The target is the DUF6538 domain-containing protein from Oceanospirillales, and the binder is a nanobody. Residues are numbered sequentially along each chain as shown.

Target sequence: MLHKLVQKHHPFVVLRGNTYYFRYALPLHLRKLGPTLPAEVKRSLSTDSFTEAVSMVGAKFPLIKLLRRCQDASVIQSLLGRLVDFSAQLKDWVDE

Starting design, the first reference: QVQLQESGGGLVQAGGSLRLSCKASGIDVSINDLTWYRQAPGKERELVALITYKGGILTVDSVKGRFTISRDNVQNTVYLEMNNLKPEDTAVYYCNALLVERFIFYWGQGTQVTVSS

Here is the predicted structure of the unmutated complex.
Amino acid sequence: MLHKLVQKHHPFVVLRGNTYYFRYALPLHLRKLGPTLPAEVKRSLSTDSFTEAVSMVGAKFPLIKLLRRCQDASVIQSLLGRLVDFSAQLKDWVDE
Amino acid sequence: QVQLQESGGGLVQAGGSLRLSCKASGIDVSINDLTWYRQAPGKERELVALITYKGGILTVDSVKGRFTISRDNVQNTVYLEMNNLKPEDTAVYYCNALLVERFIFYWGQGTQVTVSS
Repeated sequence: MLHKLVQKHHPFVVLRGNTYYFRYALPLHLRKLGPTLPAEVKRSLSTDSFTEAVSMVGAKFPLIKLLRRCQDASVIQSLLGRLVDFSAQLKDWVDE
Repeated sequence: QVQLQESGGGLVQAGGSLRLSCKASGIDVSINDLTWYRQAPGKERELVALITYKGGILTVDSVKGRFTISRDNVQNTVYLEMNNLKPEDTAVYYCNALLVERFIFYWGQGTQVTVSS
């Protein structure tokens, strides 16, 4: 019973209903580099498993590291698009 | 339909050079973002270099100064010029396009680069 009171937390994983989402808030110093840069990006991970969600987001850490050091707004915008692309993990289930 | 076709891979000695090409059809490289990724055996796919439609360029630290991404809008082709190749550069190299307006990604089939010591 008491183990149900422990909430699972990850800085880039958010639970909405029964589905986990990736969420990344763009640091203010990067957002200031361009007026069209968003405050955050968000994407469904299409899973109700916290462990699976954390694993999927873990694959994005190299992009997050690159993004934090960028100085070009168009590169930041491009990296944000790639950051929310989980199609490689879902390719087998979607005909695009 | 969108198609990306990589070429230019092969076997090369350490210290050598290769130029990879990504010929695009069905999309215009001048108005979209293009990226080179690579995947070594047993490793996850990693970003190597990116060029935005506005001309912004990113090259990751491990290849900075050795690899150069460029674009030819007339030929609708993106290049990765690889110099001073090392055995750790051995991987399948993939071209990736982001269709910016629709938020859709397209992948090529990859080209093998093998750098022998």

Both the structures and the outcomes here are computed, not measured: models generated each interface, and the effect on binding was predicted by scoring it.

With p.Phe103Val, a swap in CDR3, binding is predicted to hold steady. In the reference, the binder's Phe103 packs against the target's Gly81 and Val84; Val103 only grazes Gly81. The phenylalanine makes few contacts here, so a smaller apolar side chain may have little to lose. The reference stays as it was.

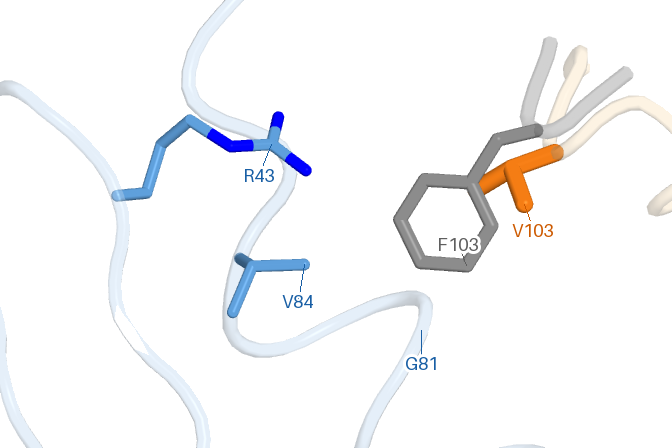
The p.Phe103Val swap in close-up, with the old side chain in gray, the new one in orange and the target's Arg43, Gly81 and Val84 in blue. Throughout, dashed lines are the polar contacts of just the one model drawn; a bond that most other predictions lack is treated as absent in the text.

With p.Thr52His, p.Leu58Phe and p.Phe105Glu installed, the binder will, by prediction, prove a far inferior binder. In the reference, Thr52 in CDR2 hydrogen-bonds to the target's Ser74 and touches Val75, Leu58 in CDR2 fills a greasy patch of Leu66, Val75 and Leu79, and Phe105 in CDR3 lies on Arg82 and Asp85. None of the new side chains can be placed reliably. Glu105 may be repelled by the target's Asp85, but the three swaps cannot be separated. The reference is kept.

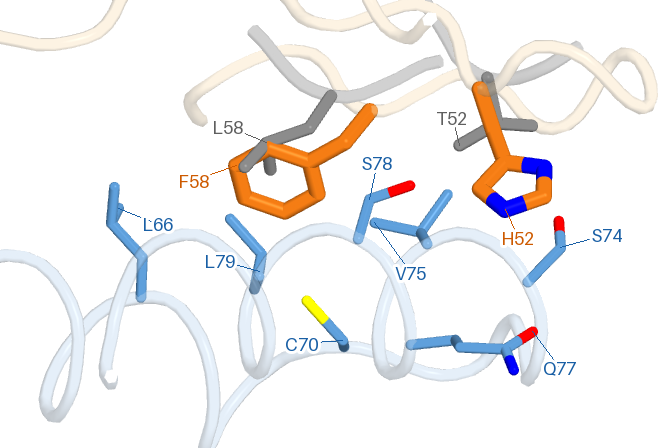
The p.Leu58Phe and p.Thr52His swaps, near the target's Leu66, Ser74, Val75 and Leu79.

The swap p.Leu50Asn, in CDR2, probably impairs binding severely. Leu50 of the reference packs against the target's Val75, Ser78 and Arg82, whereas the model gives Asn50 no dependable position. A likely reason is that a polar amide is a poor replacement for an apolar side chain beside Val75. The reference does not change.

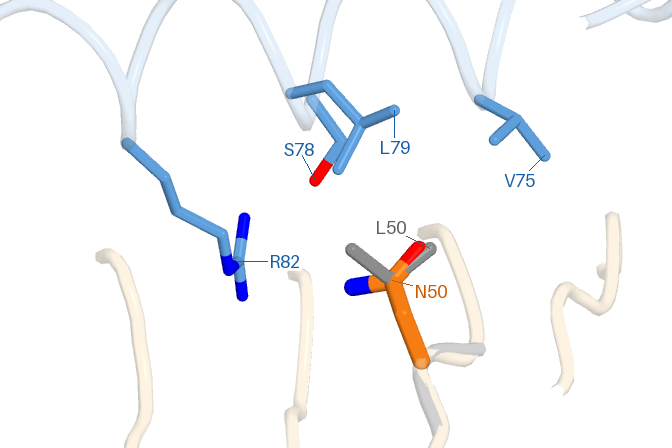
The p.Leu50Asn swap, laid onto the reference's pose, near the target's Val75, Ser78, Leu79 and Arg82.

Predicted binding of the binder after p.Asp33Gln, p.Leu98Glu and p.Phe105Ser is far worse than that of the reference. Asp33 in CDR1 had hydrogen-bonded to the target's Ser78, Leu98 in CDR3 had brushed Ser78 and Arg82, and Phe105 had covered Arg82 and Asp85. The replacements have no trustworthy placement. The loss of Phe105's aromatic bulk may contribute, though the mutant cannot show how much each swap matters. The reference stands.

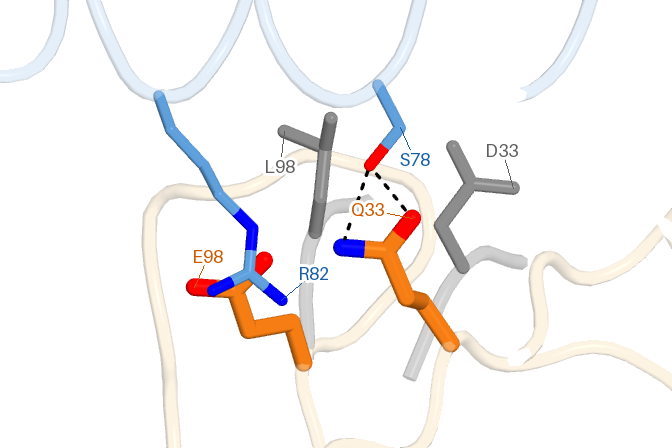
The p.Asp33Gln and p.Leu98Glu swaps, near the target's Ser78 and Arg82.

Honestly, the p.Val29Ile, p.Asn32Tyr and p.Gly56Ser mutant looks like an improvement, as far as prediction goes. Positions 29 and 32, in CDR1, have no steady target contact before or after. In CDR2, Gly56 barely reached the target, while Ser56 hydrogen-bonds to Asp72 and Ser74, as its added hydroxyl allows. Elsewhere, Asp33 now also packs on Ser78, Thr35 on Arg82 and Val100 on Gln77, while Lys54 lets go of Ser74. Which swap deserves the credit is unresolved. This mutant becomes the reference.

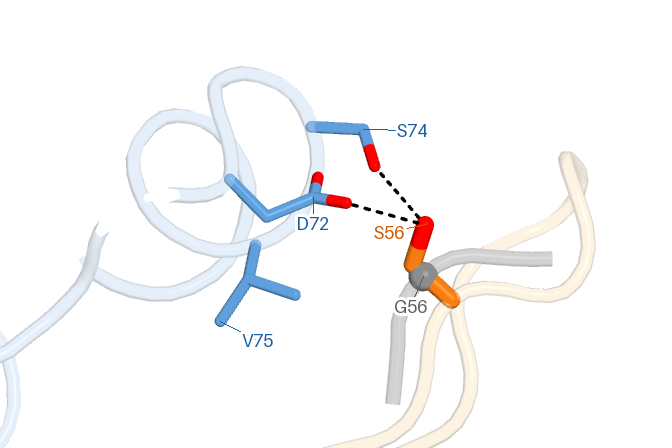
The p.Gly56Ser swap, near the target's Asp72, Ser74 and Val75.

With p.Leu98Phe, in CDR3, binding is predicted to improve. Leu98 in the new reference already packs on the target's Ser78, Gly81 and Arg82, and Phe98 keeps all three. The binder's Phe103 also gains contact with Arg43 and Asp85. The larger, aromatic side chain probably fills this surface better. As the only swap made, it earns the credit, and the mutant becomes the reference.

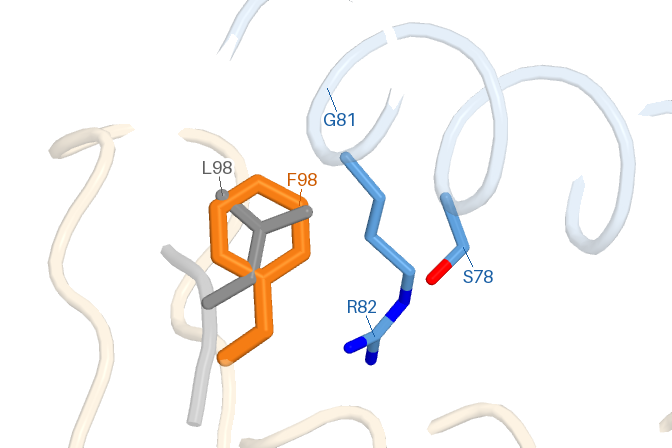
The p.Leu98Phe swap, near the target's Ser78, Gly81 and Arg82.

With p.Phe105Val installed, the binder will, by prediction, prove an inferior binder. Phe105 packs on the target's Arg82 and Asp85; Val105 merely grazes Asp85. Phe98 picks up Asp85, but Asp33 stops packing on Ser78, Ser56 loses its hydrogen bond to Ser74, and Phe103 leaves Arg43. Valine is probably too small to cover what phenylalanine covered. The reference remains in place.

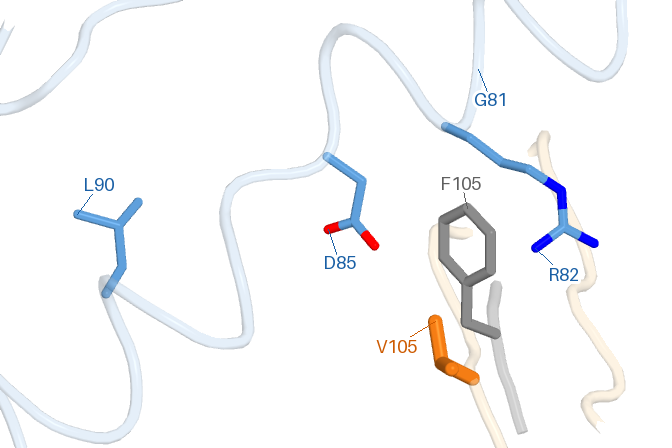
The p.Phe105Val swap, near the target's Gly81, Arg82, Asp85 and Leu90.

The swap p.Phe103Trp probably impairs binding. Phe103 of the reference touches the target's Arg43, Gly81, Val84 and Asp85, and Trp103 keeps only Gly81 and Val84. The larger ring system may simply fit less well here, so extra aromatic surface brings no extra contact. The reference is unchanged.

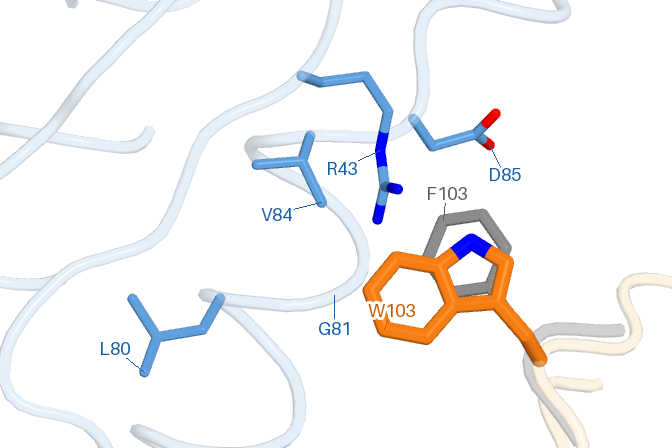
The p.Phe103Trp swap, near the target's Arg43, Gly81, Val84 and Asp85.

Predicted binding of the binder after p.Asn96Thr, p.Phe98Val and p.Phe105Ser, all in CDR3, is worse than that of the reference. Thr96 keeps Asn96's hydrogen bond to the target's Arg82 and packs on it too. Val98, however, retains only Arg82, and Ser105 exchanges packing on Arg82 and Asp85 for a hydrogen bond to Asp85. Thr35 and Leu50 also lose Arg82, and Thr52 its hydrogen bond to Ser74. Lost aromatic bulk is a plausible cause, but the swaps came together. The reference carries on.

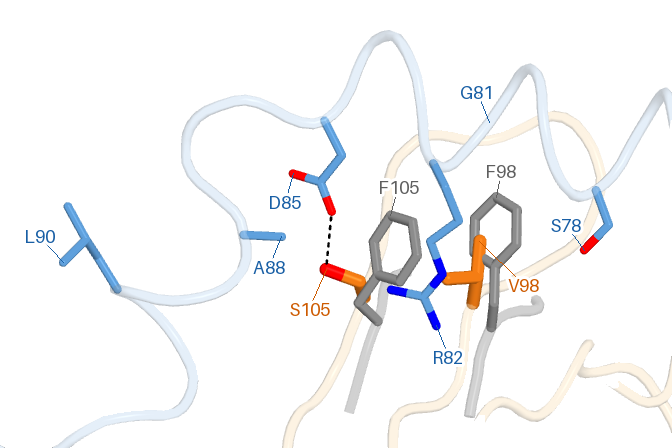
The p.Phe105Ser and p.Phe98Val swaps, near the target's Ser78, Gly81, Arg82 and Asp85.

Honestly, the p.Leu50Phe, p.Phe98Tyr and p.Phe103Tyr mutant looks like a large step backward in the predictions. Phe50 reaches the target's Val75, Ser78 and Leu79 but gives up Arg82. Tyr98 loses Ser78, and Tyr103 loses Arg43 and Asp85. Around them, Asp33 no longer packs on Ser78, nor Leu58 on Leu79. The added bulk and hydroxyls may disturb a close fit, although no single swap can be blamed. The reference holds its place.

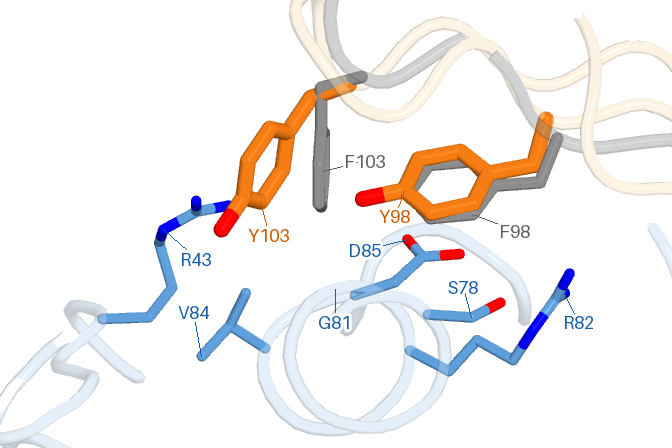
The p.Phe103Tyr and p.Phe98Tyr swaps, near the target's Arg43, Ser78, Gly81, Arg82 and Asp85.

With p.Leu50Asn, now tried in the current reference, binding is predicted to weaken greatly. Here Leu50 packs on the target's Ser78 and Arg82, and Asn50 again has no reliable placement. The same inference applies as before: the polar side chain cannot replace leucine's apolar packing. The reference is retained.

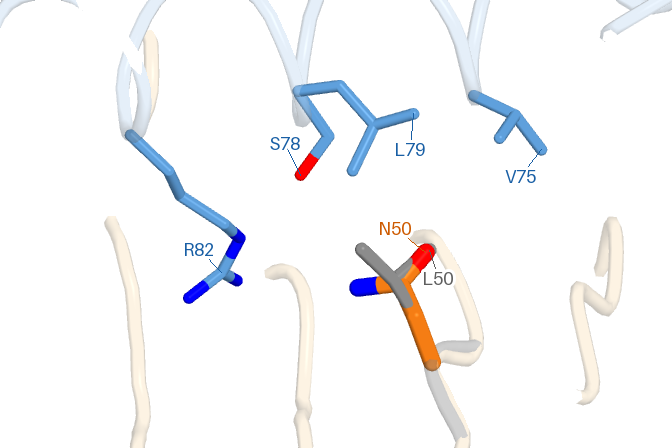
The p.Leu50Asn swap, laid onto the current reference's pose, near the target's Val75, Ser78, Leu79 and Arg82.

With p.Phe98Leu, p.Val100Gly and p.Phe105Gln installed, the binder will, by prediction, prove an inferior binder. Leu98 keeps only the target's Arg82, Gly100 loses Val100's contact with Gln77, and Gln105 hydrogen-bonds to Asp85 instead of packing there and on Arg82. Phe103 also drops Arg43 and Asp85. Since p.Phe98Leu undoes a swap that helped by itself, it probably accounts for part of the loss; the other shares are unknown. The reference stays.

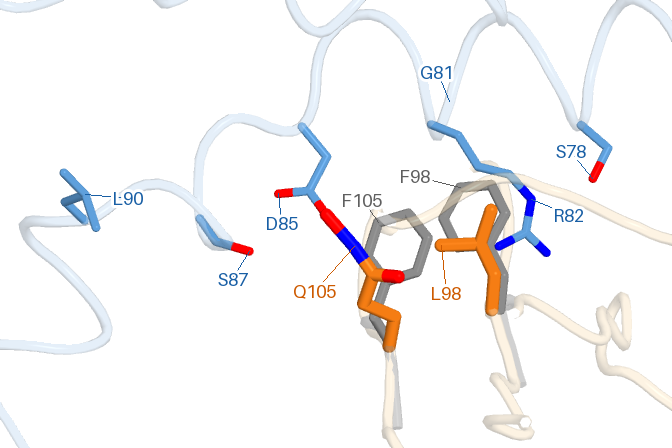
The p.Phe98Leu and p.Phe105Gln swaps, near the target's Ser78, Gly81, Arg82 and Asp85.

The swap p.Ser56Gly, in CDR2, probably makes no difference to binding. Ser56's hydrogen bonds to the target's Asp72 and Ser74 disappear, leaving Gly56 with only glancing contacts, while Lys54 returns to pack on Ser74. That regained contact may offset the loss. The result also suggests that Ser56 was not the main source of the earlier three-swap gain. The reference is not replaced.

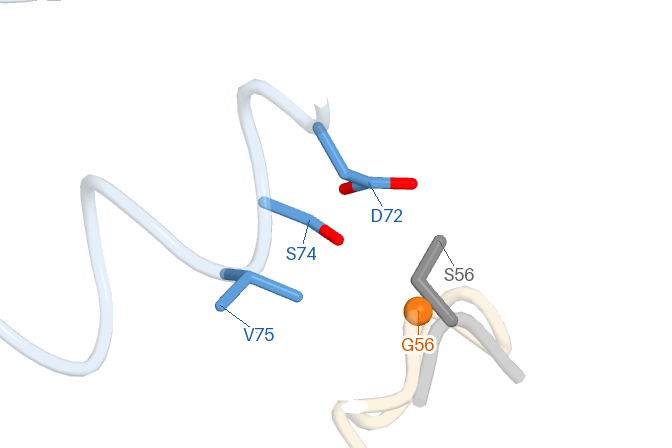
The p.Ser56Gly swap, near the target's Asp72, Ser74 and Val75.

Predicted binding of the binder after p.Leu58Lys, in CDR2, is far worse than that of the reference. Leu58 sits among the target's Leu66, Val75 and Leu79, and Lys58 cannot be positioned with confidence. A charged side chain is probably costly to bury among such apolar neighbors. The reference persists.

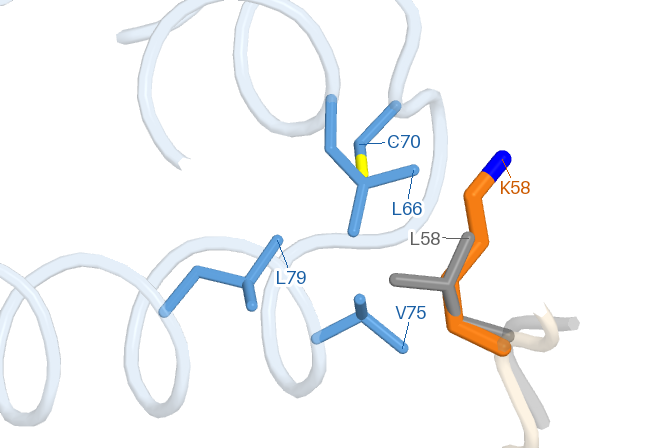
The p.Leu58Lys swap, near the target's Leu66, Cys70, Val75 and Leu79.

Honestly, the p.Asp33Trp, p.Ser56Lys and p.Asn96Gln mutant looks like a large step backward, again by prediction. The reference's Asp33 hydrogen-bonds to and packs on the target's Ser78, Ser56 hydrogen-bonds to Asp72 and Ser74, and Asn96 hydrogen-bonds to Arg82. No replacement has a dependable pose. Tryptophan's bulk may be hard to fit where aspartate sat, but the swaps are not separated. The reference is preserved.

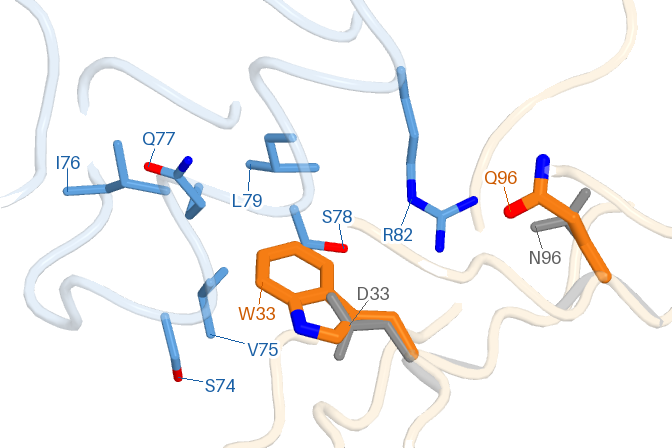
The p.Asp33Trp and p.Asn96Gln swaps, laid onto the reference's pose, near the target's Ser78, Leu79 and Arg82.

With p.Thr35Arg, in CDR1, binding is predicted to weaken greatly. Thr35 hydrogen-bonds to the target's Arg82, while Arg35 has no credible placement. Two positive charges brought close together would probably repel. The reference is again kept.

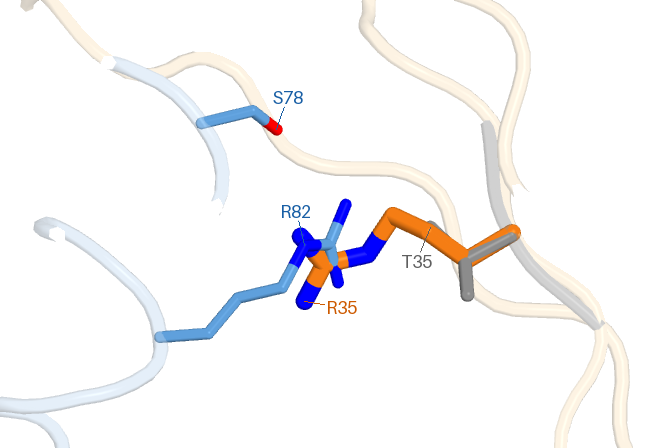
The p.Thr35Arg swap, laid onto the reference's pose, near the target's Ser78 and Arg82.

The overall best is therefore the mutant carrying p.Val29Ile, p.Asn32Tyr, p.Gly56Ser and p.Leu98Phe. It is predicted to bind far better than the starting design, with moderate confidence in its modelled interface.

Final design: QVQLQESGGGLVQAGGSLRLSCKASGIDISIYDLTWYRQAPGKERELVALITYKGSILTVDSVKGRFTISRDNVQNTVYLEMNNLKPEDTAVYYCNAFLVERFIFYWGQGTQVTVSS

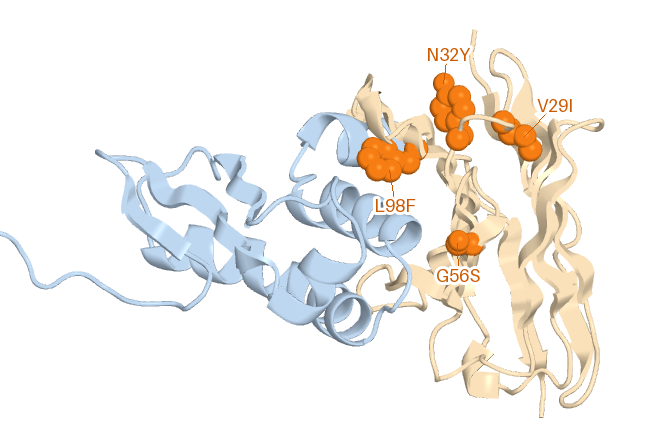
The whole final complex, with the target in pale blue, the binder in pale orange and the side chains that differ from the start as orange spheres.

What the predictions favor is an apolar CDR2 face and an aromatic CDR3 against the target's helical surface from Leu63 to Val84 and the neighboring Asp85. Binder positions 50 and 58 call for leucine: asparagine at 50 and lysine at 58 each fail badly alone, while phenylalanine at either was tried only in company. Position 98 favors phenylalanine over leucine. Position 105 favors phenylalanine over valine, and its polar replacements appeared only in losing groups. Position 103 is more conditional: valine matched phenylalanine in the starting design, but tryptophan was worse once Phe103 had gained contacts.

Around Arg82, small polar side chains suit the model. Thr35 should not become arginine, and Asn96 is best kept, though its swaps were never isolated. Asp33 and Thr52 also deserve caution, on similarly mixed evidence. Position 56 tolerates serine or glycine. The binder's Asp61, modelled in a salt bridge with the target's Arg69, was never varied, so its importance is untested. Above all, the predictions advise against placing positive charge beside Arg82 or in the greasy pocket around Leu58, and against trading CDR3's aromatic packing for lone hydrogen bonds.